Reshaping a helical minibinder against a bacterial β-barrel

The target was a TonB-dependent receptor-like β-barrel domain-containing protein from Sorangium cellulosum. Its site lay across several β-strands and adjoining loop residues, facing the two helices of a 67-residue binder.

Target sequence: MTLQPSVALGWRFAEWGSLYYRNAISFFNLKDLRWIGVIDVNAAVLGIHHRELTLELGPSLDVFAVPLCADTWCQREHGLAPALHLGATLSPAPESRLRGRGTVHAAYIPGIAWSGISISIAVEGVYRF

Starting binder: SHEIQAATIAHITETLKLHTEIAESTIELAEEDDKKERKRLKARIIELTIQIIINKAKFYLTLQALN

Folding the sequences together gives this model.
């Protein structure tokens, strides 16, 4: 799990649904600080609202700058990666400014693993103003 | 290429600066009681978020032009 700064801006078009843009900057805290990788998430998200729960789903186009390593050799790579964002936000009360969010983000970055798929899981605190 | 990599890192760095400014304004908003100042802080956070969106769009267009 990682903590990542994120922000969302959008529009609640219906009682059950919202559409918004989400940007998040995810850091991979590798063993060697000189090899920290970063993924800049840009998702178009559909929020499905039901009582205290909001489900989130949408495509993302990530901007990445990550180290790709083969045994003893690493090289920093950059590019754009298609990705899928999934999430759930739980509000204990409608008036609460703090909410909990869990997210799963899957990006295709060739070379990052033997499959090329990077999966990250995040738990976030959300401040709503 | 080297130029594209440098531009990518610079873009991500600029986005992080905007996140830092948003976080600072959010902390100030959480502590502010004056209604007028709270509205100003909310407007600033929205403005910074819109700037993230604009900068991202420009960056994507720049990458497209380089291809």
């Amino acid at each position: 799990m990682t903590l990542q700064p994120s922000v969302a801006l959008g529009w609640r078009f219906a009682e059950w649904g919202s559409l918004y843009y989400r940007n998040a900057i995810s850091f991979f805290n590798l063993k060697d600080l000189r090899w920290i990788g970063v993924i800049d998430v840009n998702a178009a998200v559909l929020g499905i609202h039901h009582r205290e729960l909001t489900l989130e789903l949408g495509p993302s186009l990530d901007v990445f700058a990550v180290p790709l390593c083969a045994d003893t050799w690493c090289q920093r790579e950059h590019g754009l990666a298609p990705a899928l964002h999934l999430g759930a936000t739980l509000s204990p009360a409608p008036e609460s400014r703090l909410r909990g969010r869990g997210t799963v983000h899957a990006a295709y970055i060739p070379g990052i693993a033997w499959s090329g798929i990077s999966i990250s899981i995040a738990v976030e605190g959300v401040y709503r103003f | 290429s080297h130029e594209i990599q440098a531009a990518t890192i610079a873009h991500i760095t600029e986005t992080l600066k905007l996140h830092t400014e948003i976080a600072e304004s959010t902390i100030e908003l959480a502590e502010e009681d004056d209604k007028k100042e709270r509205k100003r802080l909310k407007a600033r956070i929205i403005e910074l978020t819109i700037q993230i969106i604009i900068n991202k769009a420009k960056f994507y267009l720049t990458l497209q032009a380089l291809n």

All structures and binding outcomes here were computed, and none came from an assay. Each round made swaps in the template, the best binder up to that point, and was judged against it. Swaps within a round came together, so their separate effects remained uncertain.

1. I4S+T15K+L16W changed binder residues resting on target H78, I25 and I25/F27, respectively. The swaps likely disfavored complex formation and were dropped. K15 formed a salt bridge with target D40 and W16 touched target P5 and F27, but the pose shifted and binder H19 lost its hydrogen bond to target N23. That disturbance may have outweighed the gains.

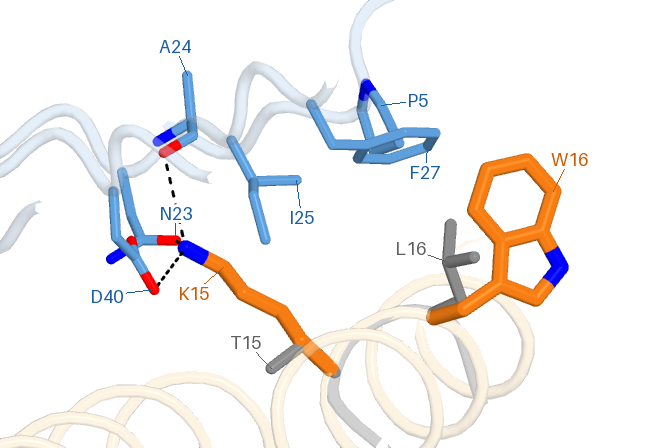
T15K+L16W near target P5, N23, I25, F27 and D40, with the old binder overlaid on the new pose, old side chains gray, new ones orange and target residues blue. These views use one predicted model apiece and draw its polar contacts as dashes; some don't hold up in repeat predictions, and the text doesn't count them.

2. L16M+I45V altered the leucine against target I25 and F27 and the isoleucine against target F129. With both in place, predicted binding was about the same, and the template stayed. Each replacement kept its partners, suggesting room for modest variation among hydrophobic side chains.

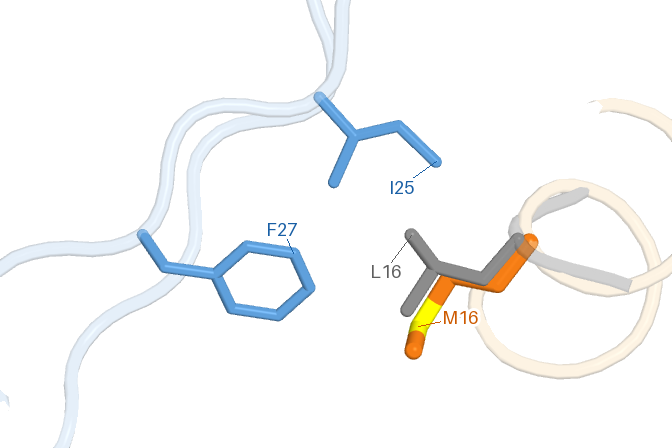
L16M beside target I25 and F27.

3. T8I+H19Y replaced a threonine touching target H78 and a histidine that lay over target P5, S6, V7 and I25 while hydrogen-bonding to N23. The pair left the predicted hold tighter and entered the template. In a shifted pose, I8 met target V38, A65 and R76, plausibly suiting this largely nonpolar patch better than threonine. Y19 hydrogen-bonded to both the side chain and backbone of target N23.

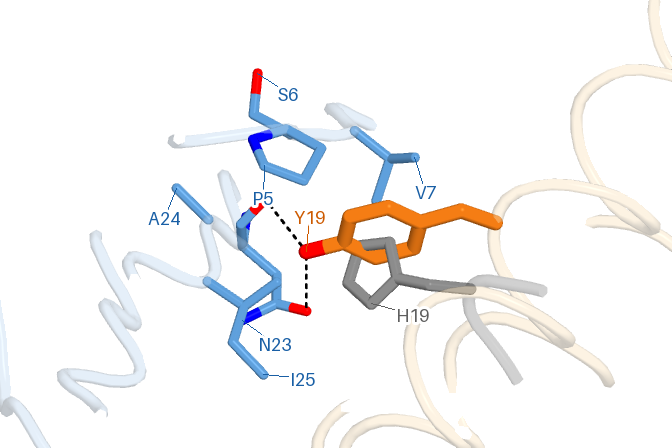
H19Y among target P5, S6, V7, N23 and I25.

4. Y19F+F59W removed the hydroxyl from the tyrosine bonded to target N23 and enlarged the ring against target V38 and V63. This seemed to hurt modelled binding and was not kept. F19 retained its packing without the hydrogen bonds, while W59 touched only target V63. Either loss could have mattered.

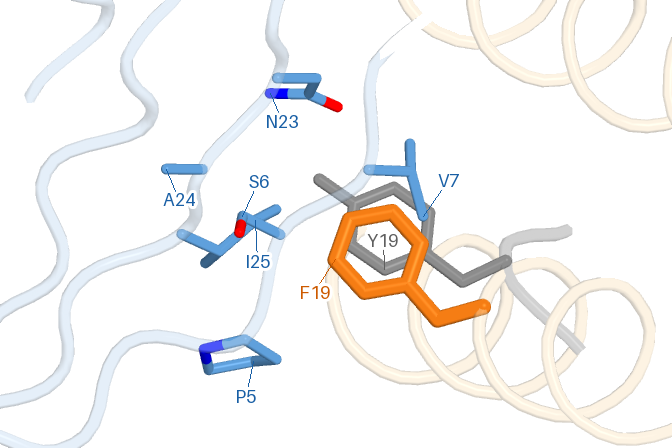
Y19F near target P5, V7, N23 and I25.

5. Y19R+I45Y changed the same tyrosine and an isoleucine that now only grazed target L9. Against the template, the variant lost heavily on predicted affinity and was discarded. No reliable bound arrangement emerged, so contacts could not explain the result. A flexible, charged arginine may have been a poor substitute for a ring.

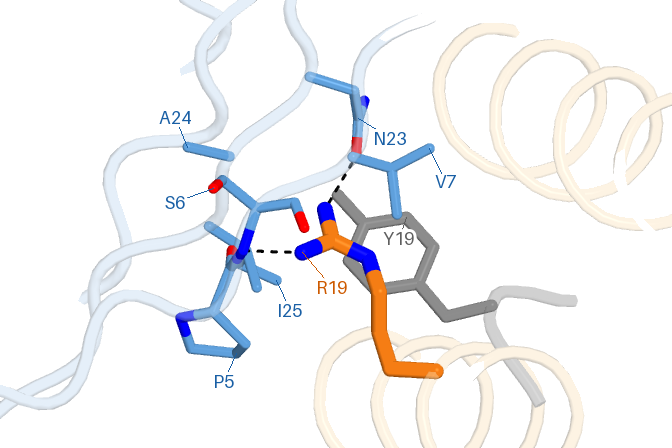
Y19R with target P5, V7, N23 and I25.

6. Q5N+Y19H+E47I shortened a glutamine bonded to target R76 and the L33/R34 backbone, returned histidine to the position by target N23, and replaced a glutamate with no lasting target contact. The combination appeared beneficial to predicted binding and became the template. N5 kept those bonds, H19 bonded to target N23, and I47 stayed off the interface. A shorter amide might cost less to immobilize, but the contacts offered no clear explanation.

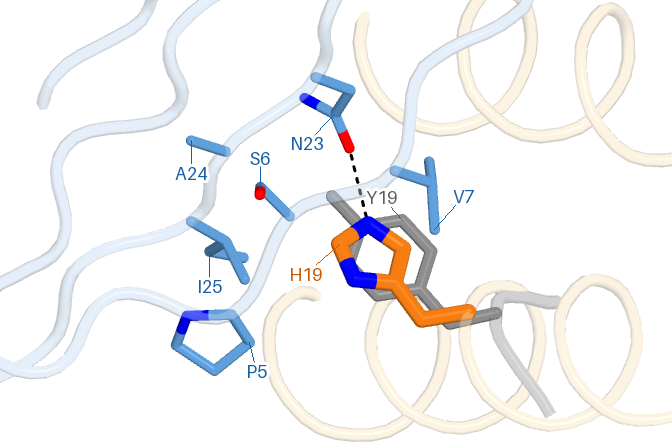
Y19H beside target S6, V7 and N23.

7. N5H+I12L changed that asparagine and an isoleucine nestled among target I25, F27, I36 and V38. The swaps likely disfavored complex formation, and the template stood. H5 kept the backbone bonds but lost target R76, while L12 lost target I36 and V38. Leucine branches farther from the backbone than isoleucine, which may have spoiled the fit.

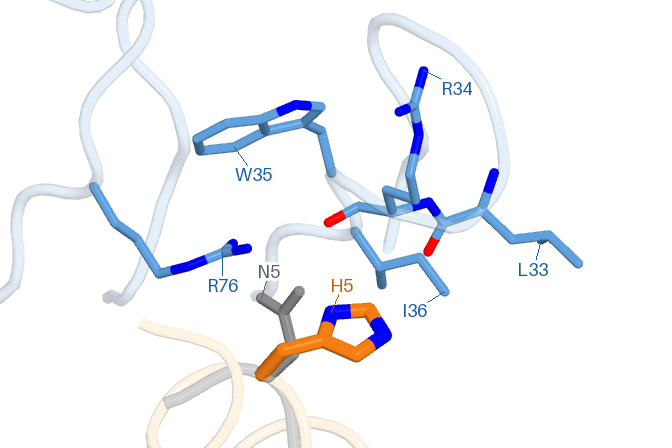
N5H near target L33, R34 and R76.

8. I52T+I53Q+F59I altered second-helix residues lying against target N23, Y21 and V38/V63, respectively. With these in place, predicted binding was far weaker, and they were dropped. The model found no trustworthy pose. Making two side chains polar and shrinking another may have removed too much hydrophobic surface.

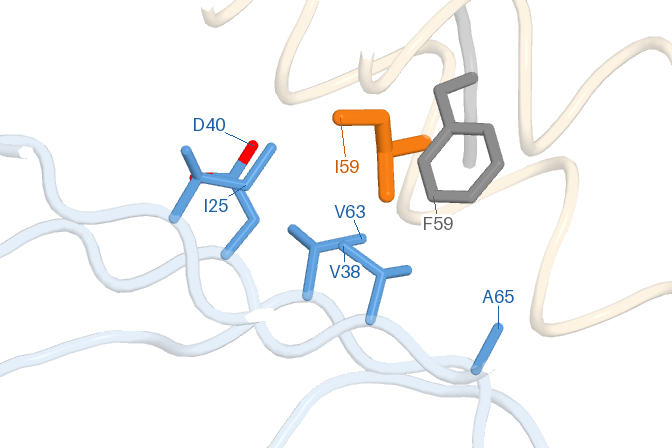
F59I overlaid on the earlier design's pose, near target V38, V63 and A65.

9. I8W+Q64S replaced the isoleucine contacting target I36, V38, A65 and R76 and a glutamine hydrogen-bonded to target H78. The pair left the predicted hold looser and was set aside. S64 had no stable partner. W8 reached target V63 and F64 but gave up I36 and R76, and binder N5 lost its bonds to target R34 and R76. The bulky ring may have disturbed the neighboring contacts.

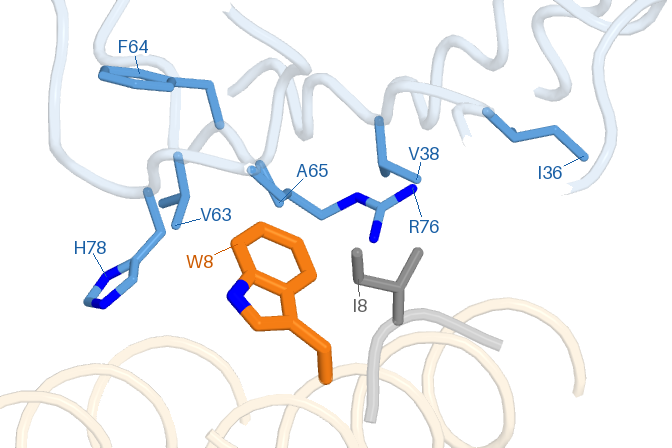
I8W among target I36, V38, V63, F64, A65 and R76.

10. H19F+A23V+A30V changed the histidine bonded to target N23, an alanine without steady contact, and another that brushed target R97. This seemed to hurt modelled binding, so the template remained. V23 stayed off the target and V30 met target Y127. F19 packed more broadly but could not hydrogen-bond, which, as in round 4, suggested that packing alone was insufficient there.

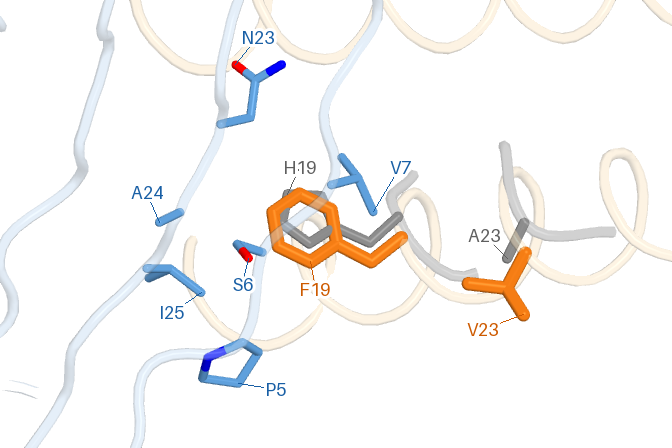
H19F+A23V near target P5, S6, V7, N23 and A24.

11. H11R+I12L+I52L altered a histidine bonded to target D40, the isoleucine among target I25, F27, I36 and V38, and the isoleucine against target N23. The variant lost heavily on predicted affinity and was discarded. L52 kept its partner, but L12 retained only target F27, and R11 made no lasting contact despite its opposite charge to target D40. These neighboring losses probably compounded each other.

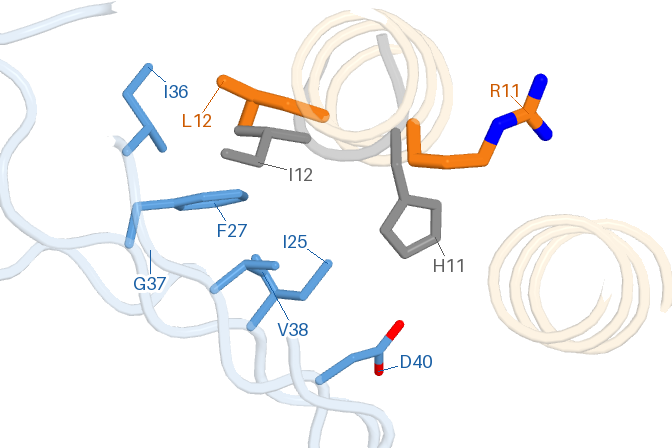
I12L+H11R near target I25, F27, I36, V38 and D40.

12. I9M+I53F+F59Y changed residues touching target L33/I36, Y21 and V38/V63, respectively. The set appeared detrimental to predicted binding and was not kept. F53 still met target Y21, but M9 lost target L33, and Y59, like W59 earlier, lost target V38. Phenylalanine may have matched that valine pair better than either larger, more polar ring.

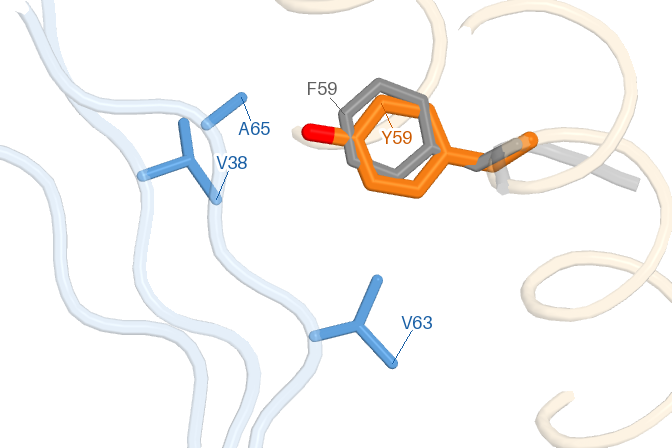
F59Y beside target V38, V63 and A65.

13. N5D+I8A+L16A changed the asparagine bonded to the target's loop and R76, the isoleucine beside target V38 and A65, and the leucine against target P5 and F27. The swaps likely disfavored complex formation strongly and were dropped. D5 formed a salt bridge with target R76 but lost the backbone bonds, and the alanines made almost no contact. A charge pair apparently could not offset these losses.

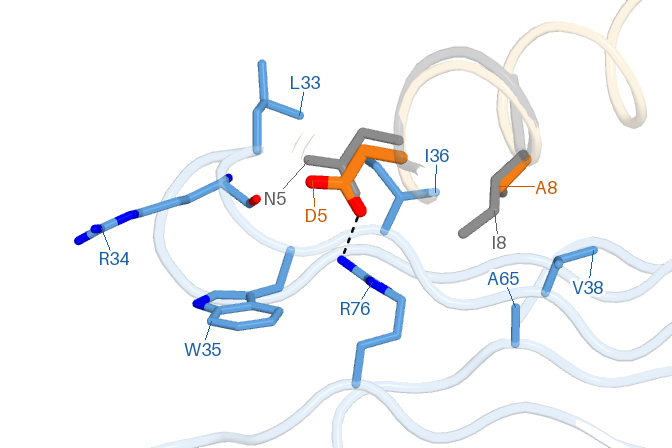
N5D+I8A near target L33, R34, I36, V38, A65 and R76.

14. I22V+A30D shortened an isoleucine against target V7 and gave a charge to the alanine skimming target R97. With both in place, predicted binding was about the same, and the template stayed. V22 still reached target V7, while D30 formed no salt bridge, probably being too peripheral to engage the arginine.

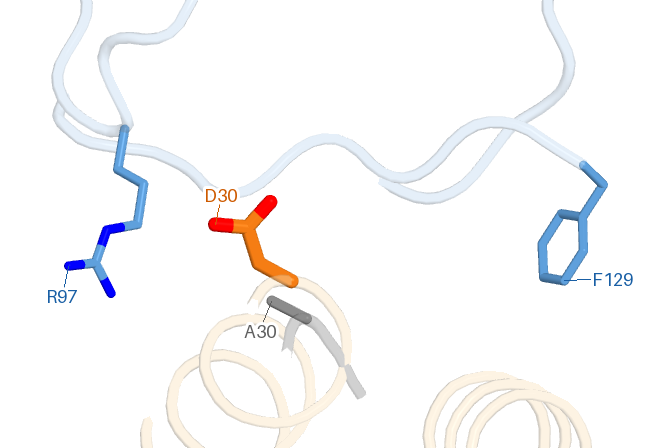
A30D near target R97 and F129.

15. E31K+K56S replaced a glutamate with no steady target contact and a lysine that salt-bridged to target D40 and hydrogen-bonded to N42. The pair left the predicted hold tighter and was carried forward. S56 hydrogen-bonded to both target residues, and binder L63 gained target A65. Serine may have satisfied this polar patch with less crowding, although K31, still off the interface, could have contributed through charge or helix stability.

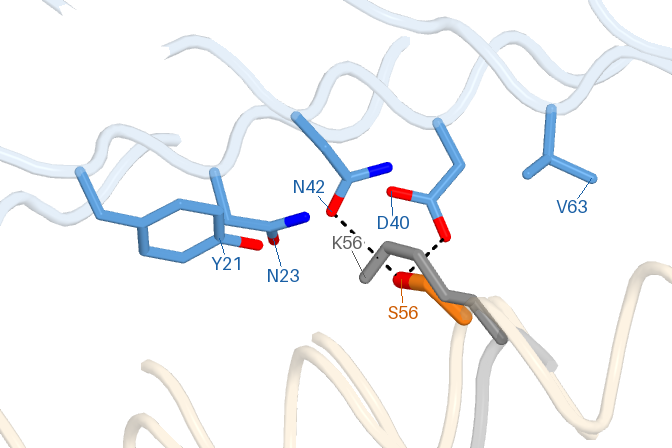
K56S beside target N23, D40 and N42.

16. I8W+H19L changed the isoleucine contacting target I36, V38, A65 and R76 and the histidine bonded to target N23. This seemed to hurt modelled binding severely and was not kept. No dependable pose was available to inspect, but excess bulk at position 8 and a lost hydrogen bond at 19 would fit the earlier rounds.

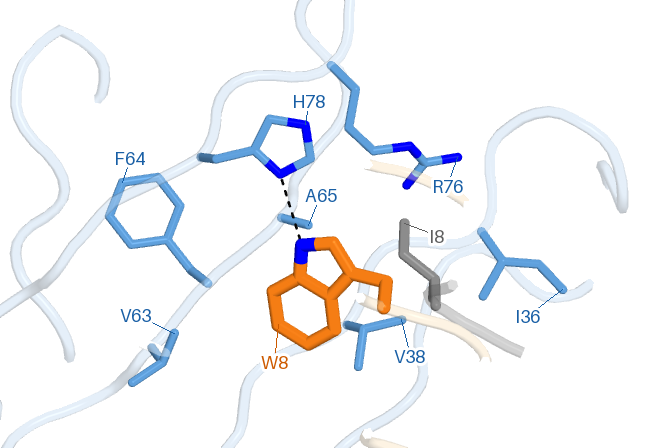
I8W with target I36, V38, A65 and R76.

The best design came from round 15, with a confidently modelled interface and far better predicted binding than the start. It carried Q5N+T8I+E31K+E47I+K56S, with position 19 back at histidine.

Final binder: SHEINAAIIAHITETLKLHTEIAESTIELAKEDDKKERKRLKARIIILTIQIIINSAKFYLTLQALN

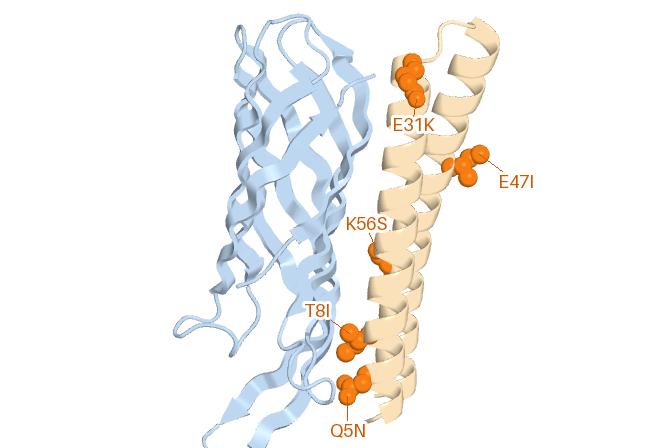
The final complex, with the target pale blue, the binder pale orange and side chains that differ from the start shown as orange spheres.

For this target, the predictions favored closely fitted hydrophobic side chains interspersed with hydrogen-bonding ones. On the binder's first helix, they favored isoleucine at 8 and 12 over the target patch around I36 and V38, and leucine or methionine at 16 against target F27. Polar contacts came from asparagine at 5 to the target's loop backbone and R76, histidine at 11 to target D40, and a hydrogen-bonding ring, histidine or tyrosine, at 19 to target N23.

On the second helix, the favored design placed isoleucines at 52 and 53 against target N23 and Y21, serine at 56 by target D40 and N42, and phenylalanine at 59 on target V38 and V63. Binder Y60 and L63 extended the interface toward target L80 and H78.

With the caution that no swap was tested alone, the predictions argued against tryptophan or alanine at binder positions 8 and 16, leucine at 12, phenylalanine, leucine or arginine at 19, and replacing phenylalanine at 59. They gave no support to adding salt bridges at the expense of packing or existing hydrogen bonds.